# An antibody Fv against a Chloroflexota winged helix-turn-helix protein

The starting design was an antibody Fv modelled against a winged helix-turn-helix domain-containing protein from Chloroflexota. VL lay across a helical face of the target, while VH reached the edge of that face and the C-terminal tail.

Target: MTTTQTLSRAELLKQLRTTHAESVKRAQELLKEQKKMQQELCAVFREKARTVPEAAESTGIPANKVLWFVAAMKKYGVVVEAGMCGDYPLYKKAEEEA

Starting Fv: VH: DVQLQESGPSLVKPSQTLSLTCSVTGDSITSGRWSWIRKFPGNRLEYMGYVDRGGSTNYNPSLKSRISITRDTSKNQYYLDLNSVTTEDTATYYCANDSFSYWGQGTLVTVSA VL: DIVLTQSPATLSVTPGNSVSLSCRASQSVGRLLHWYQQKSHESPRLLIKFATERASGIPSRFSGSGSGTDFTLSINSVETEDFGMYFCQQELSDPFTFGGGTKLEIK

A model of the two together, with the target as the first chain:
Amino acid sequence: MTTTQTLSRAELLKQLRTTHAESVKRAQELLKEQKKMQQELCAVFREKARTVPEAAESTGIPANKVLWFVAAMKKYGVVVEAGMCGDYPLYKKAEEEA
Amino acid sequence: DVQLQESGPSLVKPSQTLSLTCSVTGDSITSGRWSWIRKFPGNRLEYMGYVDRGGSTNYNPSLKSRISITRDTSKNQYYLDLNSVTTEDTATYYCANDSFSYWGQGTLVTVSA
Amino acid sequence: DIVLTQSPATLSVTPGNSVSLSCRASQSVGRLLHWYQQKSHESPRLLIKFATERASGIPSRFSGSGSGTDFTLSINSVETEDFGMYFCQQELSDPFTFGGGTKLEIK
């Protein structure tokens, strides 16, 4: 009689738990990275009004990512447009009420 | 131009509260974060904390139980209170604006019996 | 806390020569690293912000480079008014921290 090798229930549950734990860990690392990038962008926009390319140069964050963060930060009122520099909008940290 | 100026006593006895004022001209203290920094003998700098434009504070954990930073927006001033001082709190105290581009002149506070 | 280690502790230089000052962070601070000059009995003066950007009014002989953990302040052709203390400071993680300083003195 040949025996068929199949994963036991315990082995299958262990495999599923490992895959889930790896996915949670990766998601946590991505959130840390995004928070760090947002902190860097907030610091440069707090310092003065900047365009997206200028903020990218100041932070070392790629301009396409900076644009994404600025769009989100503008949507939630964290930054505002502060005029134009040539064809590029300037952004700065939004002022808070006293 | 923004100007900051520290004021307060230059001598404080151990166990007392060190109280300093930063007077700001040329900018509103509701427009960003306003900081306290101190420099110990031997050229060691320590960031103490800030008050932000909404009035919320952030303190160095090493000082959290002793430090209070407050403000009076009608006078455009913000304040440092450091409780229960010891001789180890002897330092030159500075206030500074959000970008750290403007600093007060600094005031030496000596803690001595 | 993020520790900033500055080296050397003291740097002696003849005016006209160029120097480089090092600041190393115990973990990455991105480019949120600032440089200050402090002369005797004066307040700190912001020289370089965000690792590479000269602050307003700072002469072009001052330049900064680096990101992450290793940072350099360079002074090309040191002048007599440049002697004093130099500090780095990180603004990424609370609490903000300063390096121990480098003293630039005349040789």

All structures were computed, and changes in binding were judged from those predictions without any lab measurement. Numbering is sequential along each chain and follows no antibody scheme. Binder residues carry a VH or VL prefix, and unprefixed residues belong to the target.

VL L32, VL F50 and VL L92 covered the helix running from K36 to E47, with salt bridges from VL K49 to E47 and from VL E53 to R50. VH R33 and VH D98 lay against R46, and CDR-H2 met the tail around E95 and E96. Each round mutated the best design so far, called the incumbent.

## The helical face and the acidic tail

Round 1 tried VL E91D in CDR-L3, where the glutamate only grazed A43 and R46. Applied to the incumbent, the mutation was predicted to disfavor binding strongly, and it was dropped. The variant could not be placed reliably on the target, and the faint original contacts do not explain why losing one methylene cost so much.

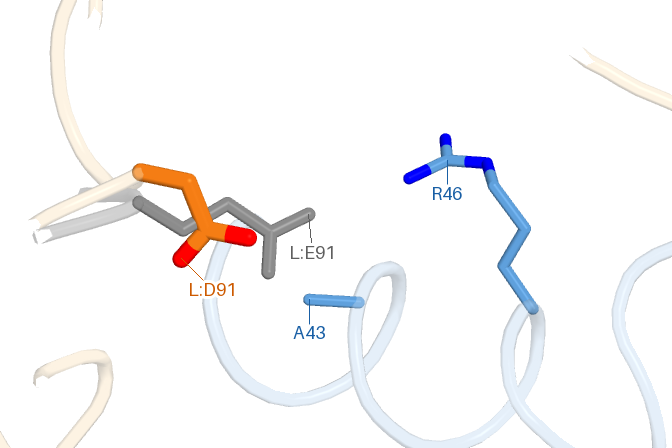
VL E91D near A43 and R46, with the old side chain in gray, the new one in orange and target residues in blue. The close-ups each come from a single predicted structure, whose polar contacts are dashed; the discussion ignores those that don't recur across predictions.

Round 2 tried VH G54N in CDR-H2, where the glycine backbone hydrogen-bonded to E96. In this variant the modelled interaction was roughly preserved, so the incumbent stayed. The hydrogen bond went and the asparagine brushed E97, suggesting room for a side chain but little reward for this one.

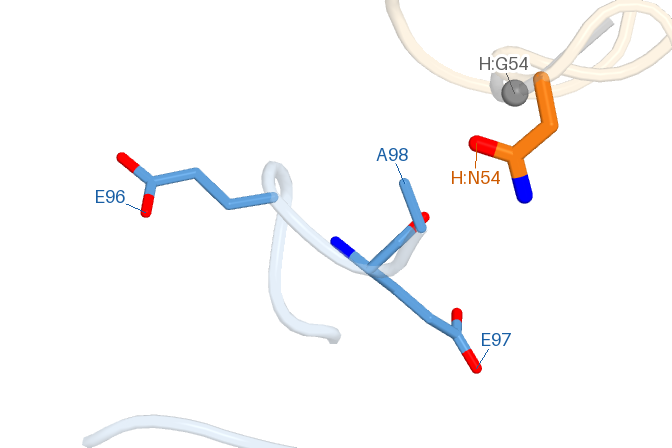
VH G54N beside E96, E97 and A98.

Round 3 made VL L32T in CDR-L1, replacing a leucine that rested on E40 and A43. The predicted consequence was essentially unchanged binding, and leucine was retained. Threonine hardly reached either residue and VL S28 lost its hydrogen bond to K36, but VL L92 settled against Q39 and E40, which may have compensated.

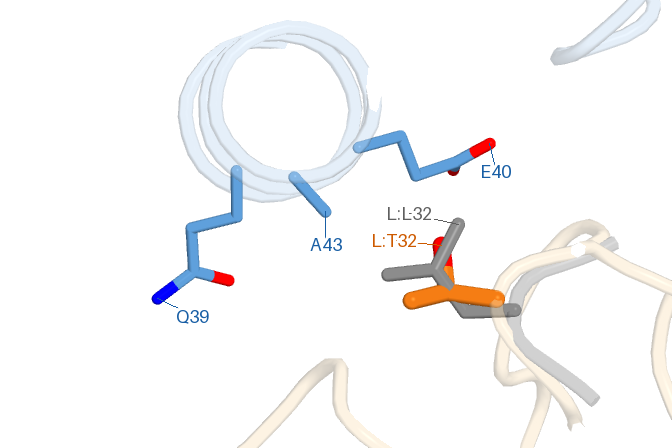
VL L32T with Q39, E40 and A43.

Round 4 tested VH R53S in CDR-H2. The arginine lay along E95 and E96, formed a salt bridge with E96 and hydrogen-bonded to the A94 backbone, while sitting close to the like-charged K93. Predicted affinity rose sharply, and the variant became the incumbent. Serine hydrogen-bonded to E95 and the E96 backbone, VH S31 and the VH G32 backbone also bonded to E95, and VH D52 closed against E96. The small hydroxyl side chain probably let the tail nestle among several hydrogen-bond donors while relieving repulsion from K93, outweighing the lost salt bridge.

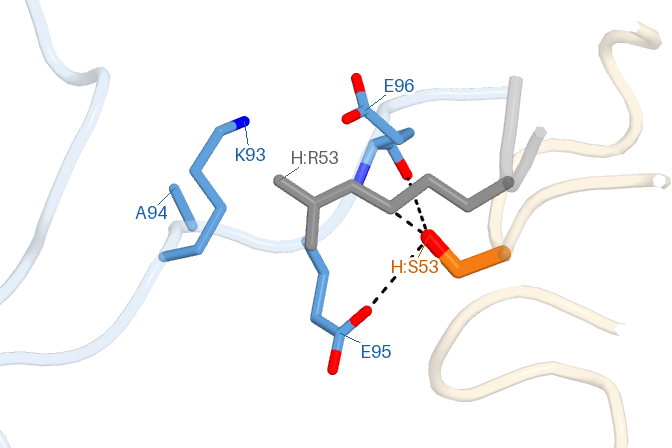
VH R53S with K93, A94, E95 and E96.

Round 5 combined VH W34R/D52N with VL E91T. VH W34 in CDR-H1 had no stable target contact, VH D52 pressed against the like-charged E96, and VL E91 skimmed A43 and R46. Together the mutations heavily disfavored predicted binding and were discarded. VH N52 still met E96 and the other two new residues made no lasting contact, but VH S31 and VH G32 lost their bonds to E95. Replacing a tryptophan that usually supports CDR-H1 from within could have disturbed the loop, though that mutation was not tested alone.

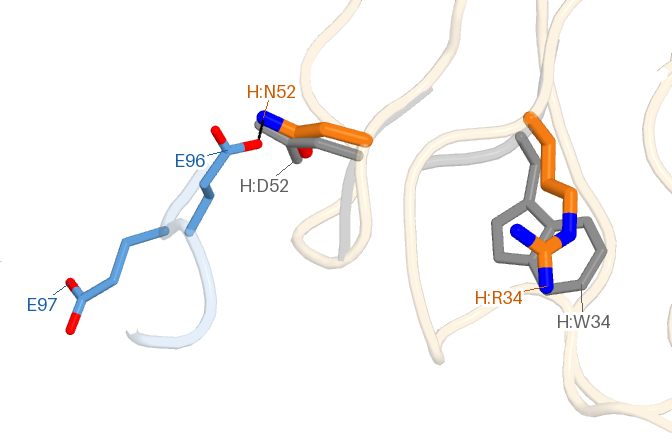
VH W34R/D52N, shown with E96 and E97.

Round 6 paired VH D52N with VL L32V/T52R. VH D52 lay against E96, VL L32 covered E40 and A43, and VL T52 in CDR-L2 had no regular partner. The modelled interaction was strengthened, and all three mutations were carried forward. Asparagine and valine kept the old packing, while VL R52 found no steady contact. VH S53 also gained packing against E95, as did VL L92 against E40. Removing a negative charge beside E96 while keeping the side chain's shape is a plausible reason, but the credit belongs to the set.

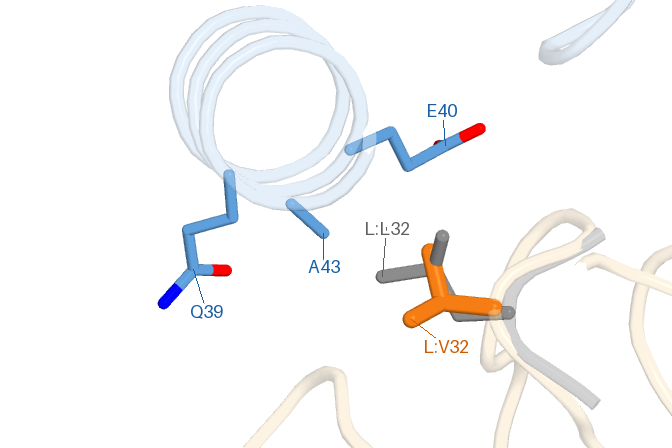
VL L32V with Q39, E40 and A43.

## Around R46 and along its helix

Round 7 introduced VH S31N/R33S/N52Y across CDR-H1 and CDR-H2. The serine had hydrogen-bonded to E95, the arginine had leaned on R46, and the asparagine had rested on E96. The computed consequence was much weaker binding, so the set was rejected. VH N31 and VH S33 held no contacts, VH Y52 only grazed E96, and the bonds from VH G32 to E95 and from VH S53 to the E96 backbone disappeared. A new salt bridge from VL E91 to R46 apparently could not offset the looser hold on the tail.

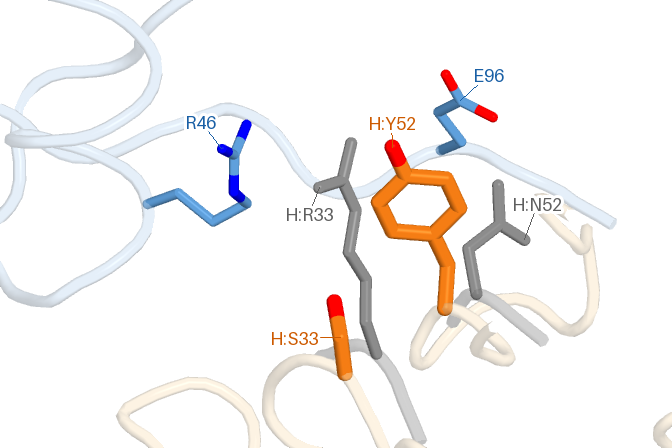
VH R33S/N52Y with R46 and E96.

Round 8 placed VL S93E at a CDR-L3 position with no consistent target contact. Expected affinity stayed about level, and the incumbent stood. The glutamate only brushed K36 and Q39, probably too peripheral to form a useful ion pair with the lysine.

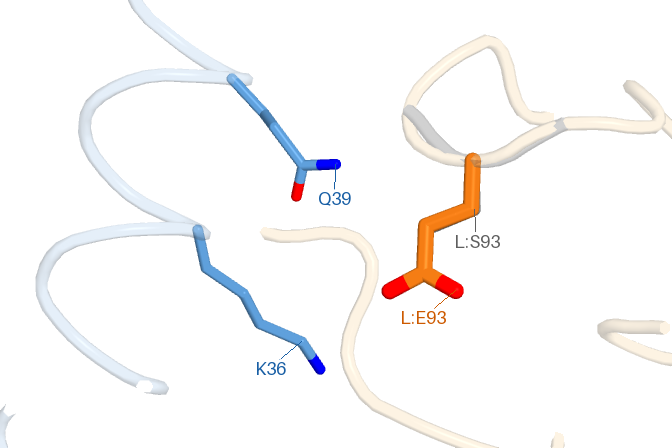
VL S93E near K36 and Q39.

Round 9 combined VH R33K with VL F50Y/R52N. VH R33 lay on R46, VL F50 in CDR-L2 covered A43, V44 and E47, and VL R52 had no fixed partner. Applied to the incumbent, these mutations were predicted to disfavor binding severely and were not kept. No dependable binding pose emerged, so contacts cannot identify the cause. A tyrosine hydroxyl might suit the nonpolar A43 and V44 patch poorly, or lysine might fail to mimic arginine's flat guanidinium group.

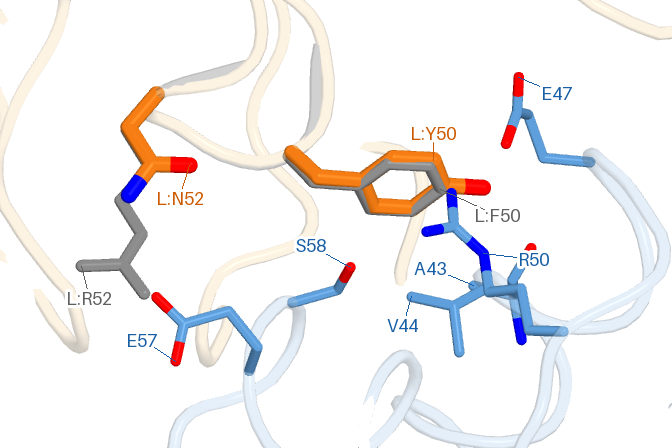
VL F50Y/R52N laid onto the earlier design's pose, with A43, V44, E47, R50, E57 and S58.

Round 10 tried VL L92Y in CDR-L3, where leucine sat against Q39 and E40. In this variant the predicted interaction was greatly weakened, and leucine stayed. Tyrosine contacted K36, Q39 and E40 and even hydrogen-bonded to Q39, so the contacts do not account for the loss. The larger, rigid ring may have fitted the helix surface less comfortably.

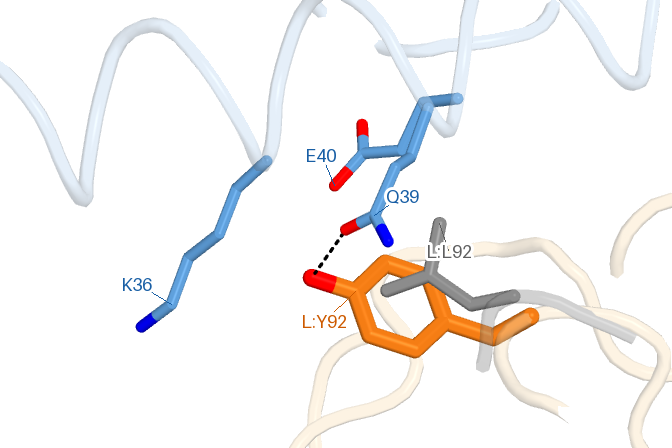
VL L92Y against K36, Q39 and E40.

## The VH loops facing the tail and R46

Round 11 tested VH G54S, at a glycine then in light contact with E96, E97 and A98. The modelled consequence was binding much as before, and the mutation was not adopted. Serine sat more closely against all three, and VH N52 gained a hydrogen bond to E96. Extra contact with the presumably mobile tip of the chain seemed to be worth little.

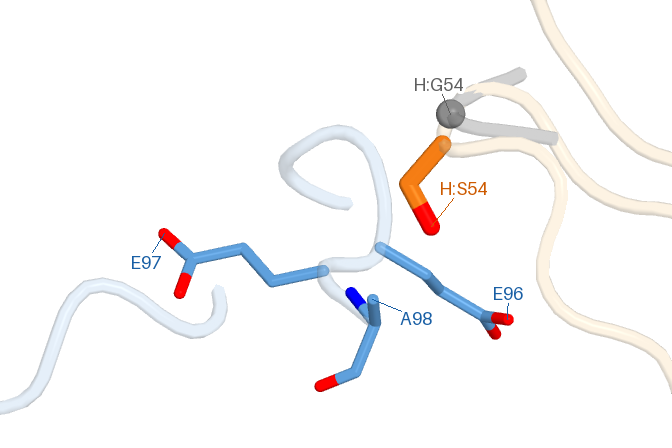
VH G54S alongside E96, E97 and A98.

Round 12 brought together VH S56G/D98E and VL E91T. VH D98 in CDR-H3 only just reached R46, while VH S56 in CDR-H2 and VL E91 had no persistent contacts. Predicted affinity rose, making this the new incumbent. VH E98 lay against R46 and formed a salt bridge with it, VH G56 skimmed E97 and A98, and VL T91 remained unengaged. VH R33 also gained a salt bridge to E96, and VH N52 a hydrogen bond to the E97 backbone. Glutamate's extra methylene plausibly supplied the reach that aspartate lacked, although its effect was not separated from the other two mutations.

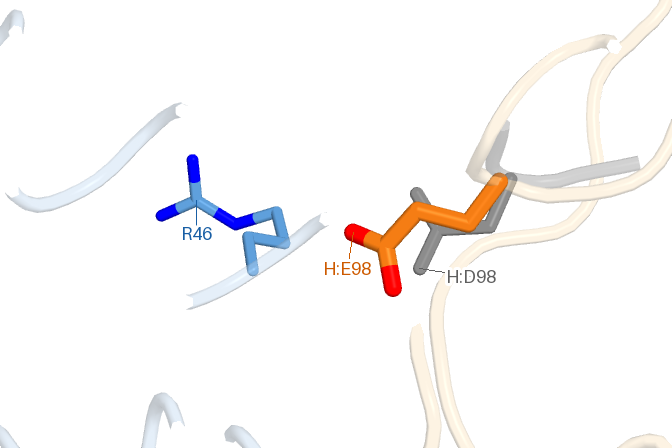
VH D98E beside R46.

## Charged residues across the helices and tail

Round 13 combined VH N52D with VL L92H/D94S. VH N52 rested on E96 and bonded to the E97 backbone, VL L92 spanned K36, Q39 and E40, and VL D94 in CDR-L3 had no stable partner. The set disfavored binding in the prediction and was left behind. Histidine touched and hydrogen-bonded to E40 alone, VL S94 found no partner, and VH D52 put negative charge back beside E96. The salt bridges from VH R33 to E96 and VH E98 to R46 were lost, as was a VL S28 backbone bond to K36. Both repulsion and reduced helix coverage may have contributed.

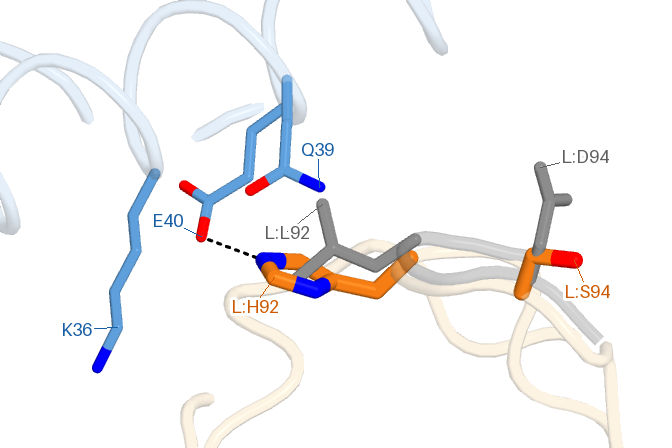
VL L92H/D94S with K36, Q39 and E40.

Round 14 made VH G32D/S99G and VL E53S. The VH G32 backbone bonded to E95, VH S99 in CDR-H3 grazed E47, and VL E53 in CDR-L2 paired with R50 and hydrogen-bonded to S58. The computed interaction was weakened substantially, and the incumbent held. VH G99 still grazed E47, but VH D32 and VL S53 lost their contacts. The tail contacts rearranged, with VH S31 releasing E95 and VH R33 switching from E96 to E95. An added acid near E95 and the loss of the R50 salt bridge are both likely suspects.

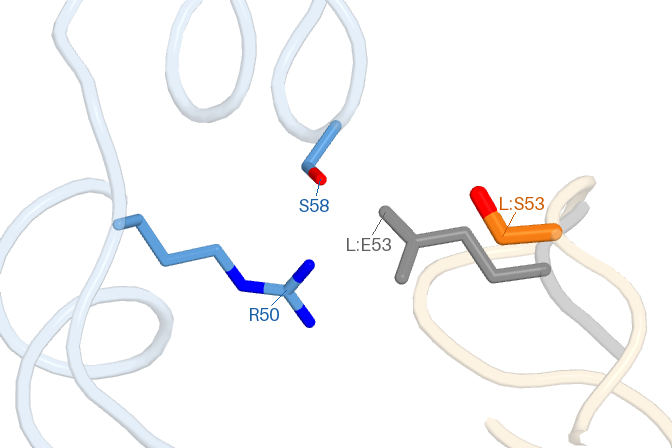
VL E53S near R50 and S58.

Round 15 tried VL L92E, replacing the leucine that lay across K36, Q39 and E40. The predicted consequence was far weaker binding, and the mutation was rejected. Glutamate formed a salt bridge with K36 but sat close to E40. An exposed ion pair was probably poor payment for that repulsion and the lost nonpolar packing.

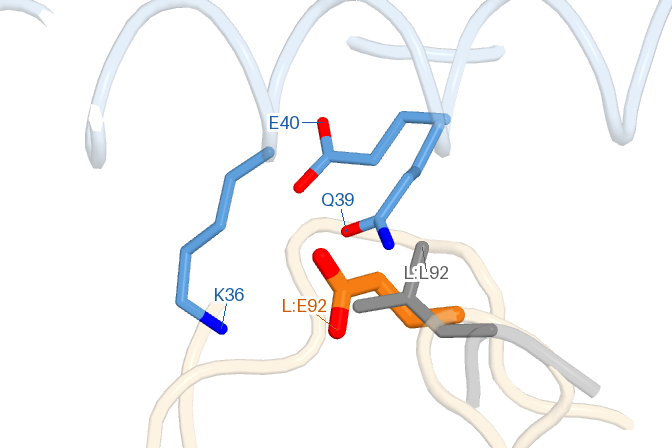
VL L92E with K36, Q39 and E40.

Round 16 joined VH R33T/N52F with VL K49G. VH R33 engaged R46 and E96, VH N52 held E96 and the E97 backbone, and the framework residue VL K49 formed a salt bridge with E47. Expected affinity fell steeply, leaving the incumbent in place. Threonine and glycine made no steady contact, phenylalanine scarcely met E96, and tail hydrogen bonds from VH S31, VH G32 and VH S53 were lost. New contacts from VH S99 to E47 and the VL T91 backbone to R46 apparently could not replace polar pairings lost on both chains.

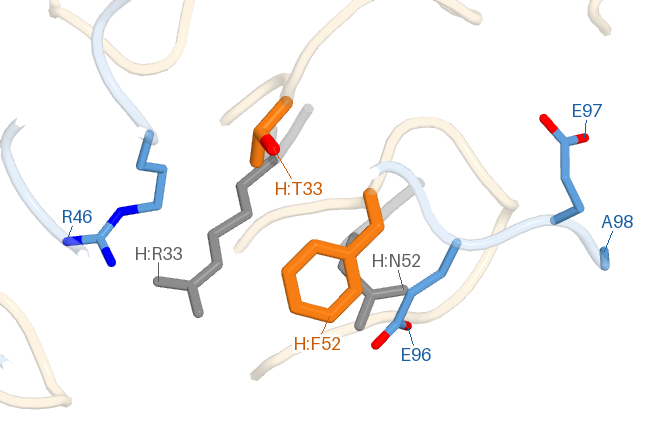
VH R33T/N52F with R46, E96, E97 and A98.

Round 17 tested VH R33G/G54E with VL L92I. VH R33 linked R46 and E96, VH G54 shared a backbone-to-backbone hydrogen bond with E96, and VL L92 covered K36, Q39 and E40. Applied to the incumbent, the combination strongly disfavored modelled binding and was dropped. VH G33 had no partner, and isoleucine kept only Q39 and E40. VH E54 and VH N52 now met E95, which lost its bonds to VH S31 and VH G32. Removing a positive charge and adding a negative one beside the acidic tail may have displaced it.

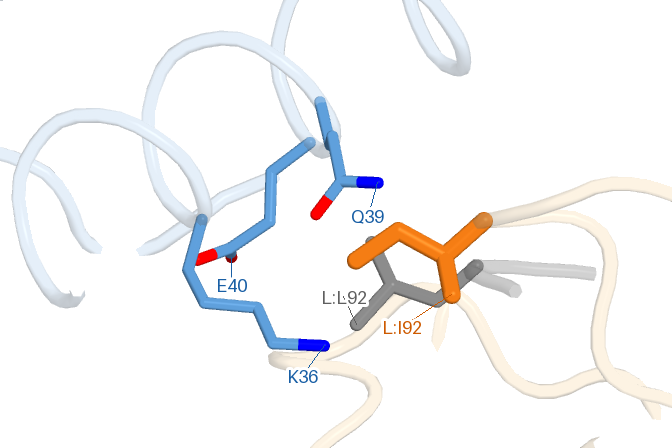
VL L92I with K36, Q39 and E40.

## The whole interface

The best design came from round 12 and was predicted to bind far better than the start, with a confidently modelled interface. It carried VH D52N/R53S/S56G/D98E and VL L32V/T52R/E91T.

Final Fv: VH: DVQLQESGPSLVKPSQTLSLTCSVTGDSITSGRWSWIRKFPGNRLEYMGYVNSGGGTNYNPSLKSRISITRDTSKNQYYLDLNSVTTEDTATYYCANESFSYWGQGTLVTVSA VL: DIVLTQSPATLSVTPGNSVSLSCRASQSVGRVLHWYQQKSHESPRLLIKFARERASGIPSRFSGSGSGTDFTLSINSVETEDFGMYFCQQTLSDPFTFGGGTKLEIK

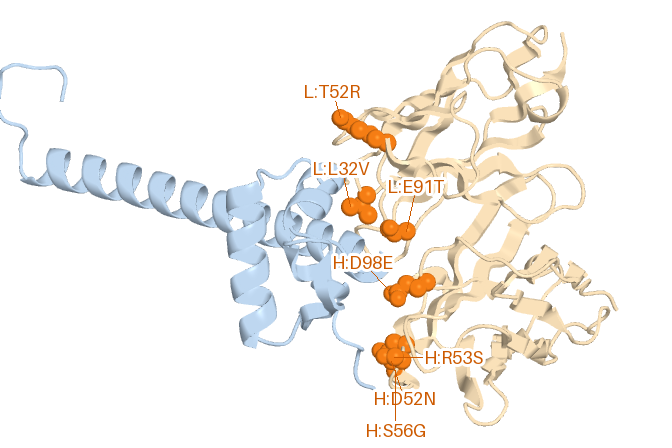
The final complex, with the target in pale blue, the binder in pale orange and side chains that differ from the start as orange spheres.

At the acidic tail, the predictions favored small, neutral hydrogen-bonding groups: VH S31, the VH G32 backbone and VH S53 around E95, with VH N52 beside E96 and E97. VH R53S was the only gain traced to a single mutation. Around R46, they favored the longer acid at VH 98 and arginine at VH 33, which also reached E96. Every variant replacing that arginine fared much worse, though always alongside other mutations.

On the helical face, the preferred design had nonpolar side chains flanked by charge partners. Leucine at VL 92 and valine at VL 32 covered the stretch from K36 to A43, phenylalanine at VL 50 covered A43 and V44, and VL K49 and VL E53 paired with E47 and R50.

The predictions argued directly against tyrosine or glutamate at VL 92 and aspartate at VL 91. With less certainty, since the mutations came in groups, they argued against acids at VH 32, VH 52 or VH 54, aromatics at VH 52, and replacing VH W34. Added contacts were not enough on their own, and once the hydrogen bonds from CDR-H1 to E95 had formed, every variant seen to lose them was predicted to bind much more weakly.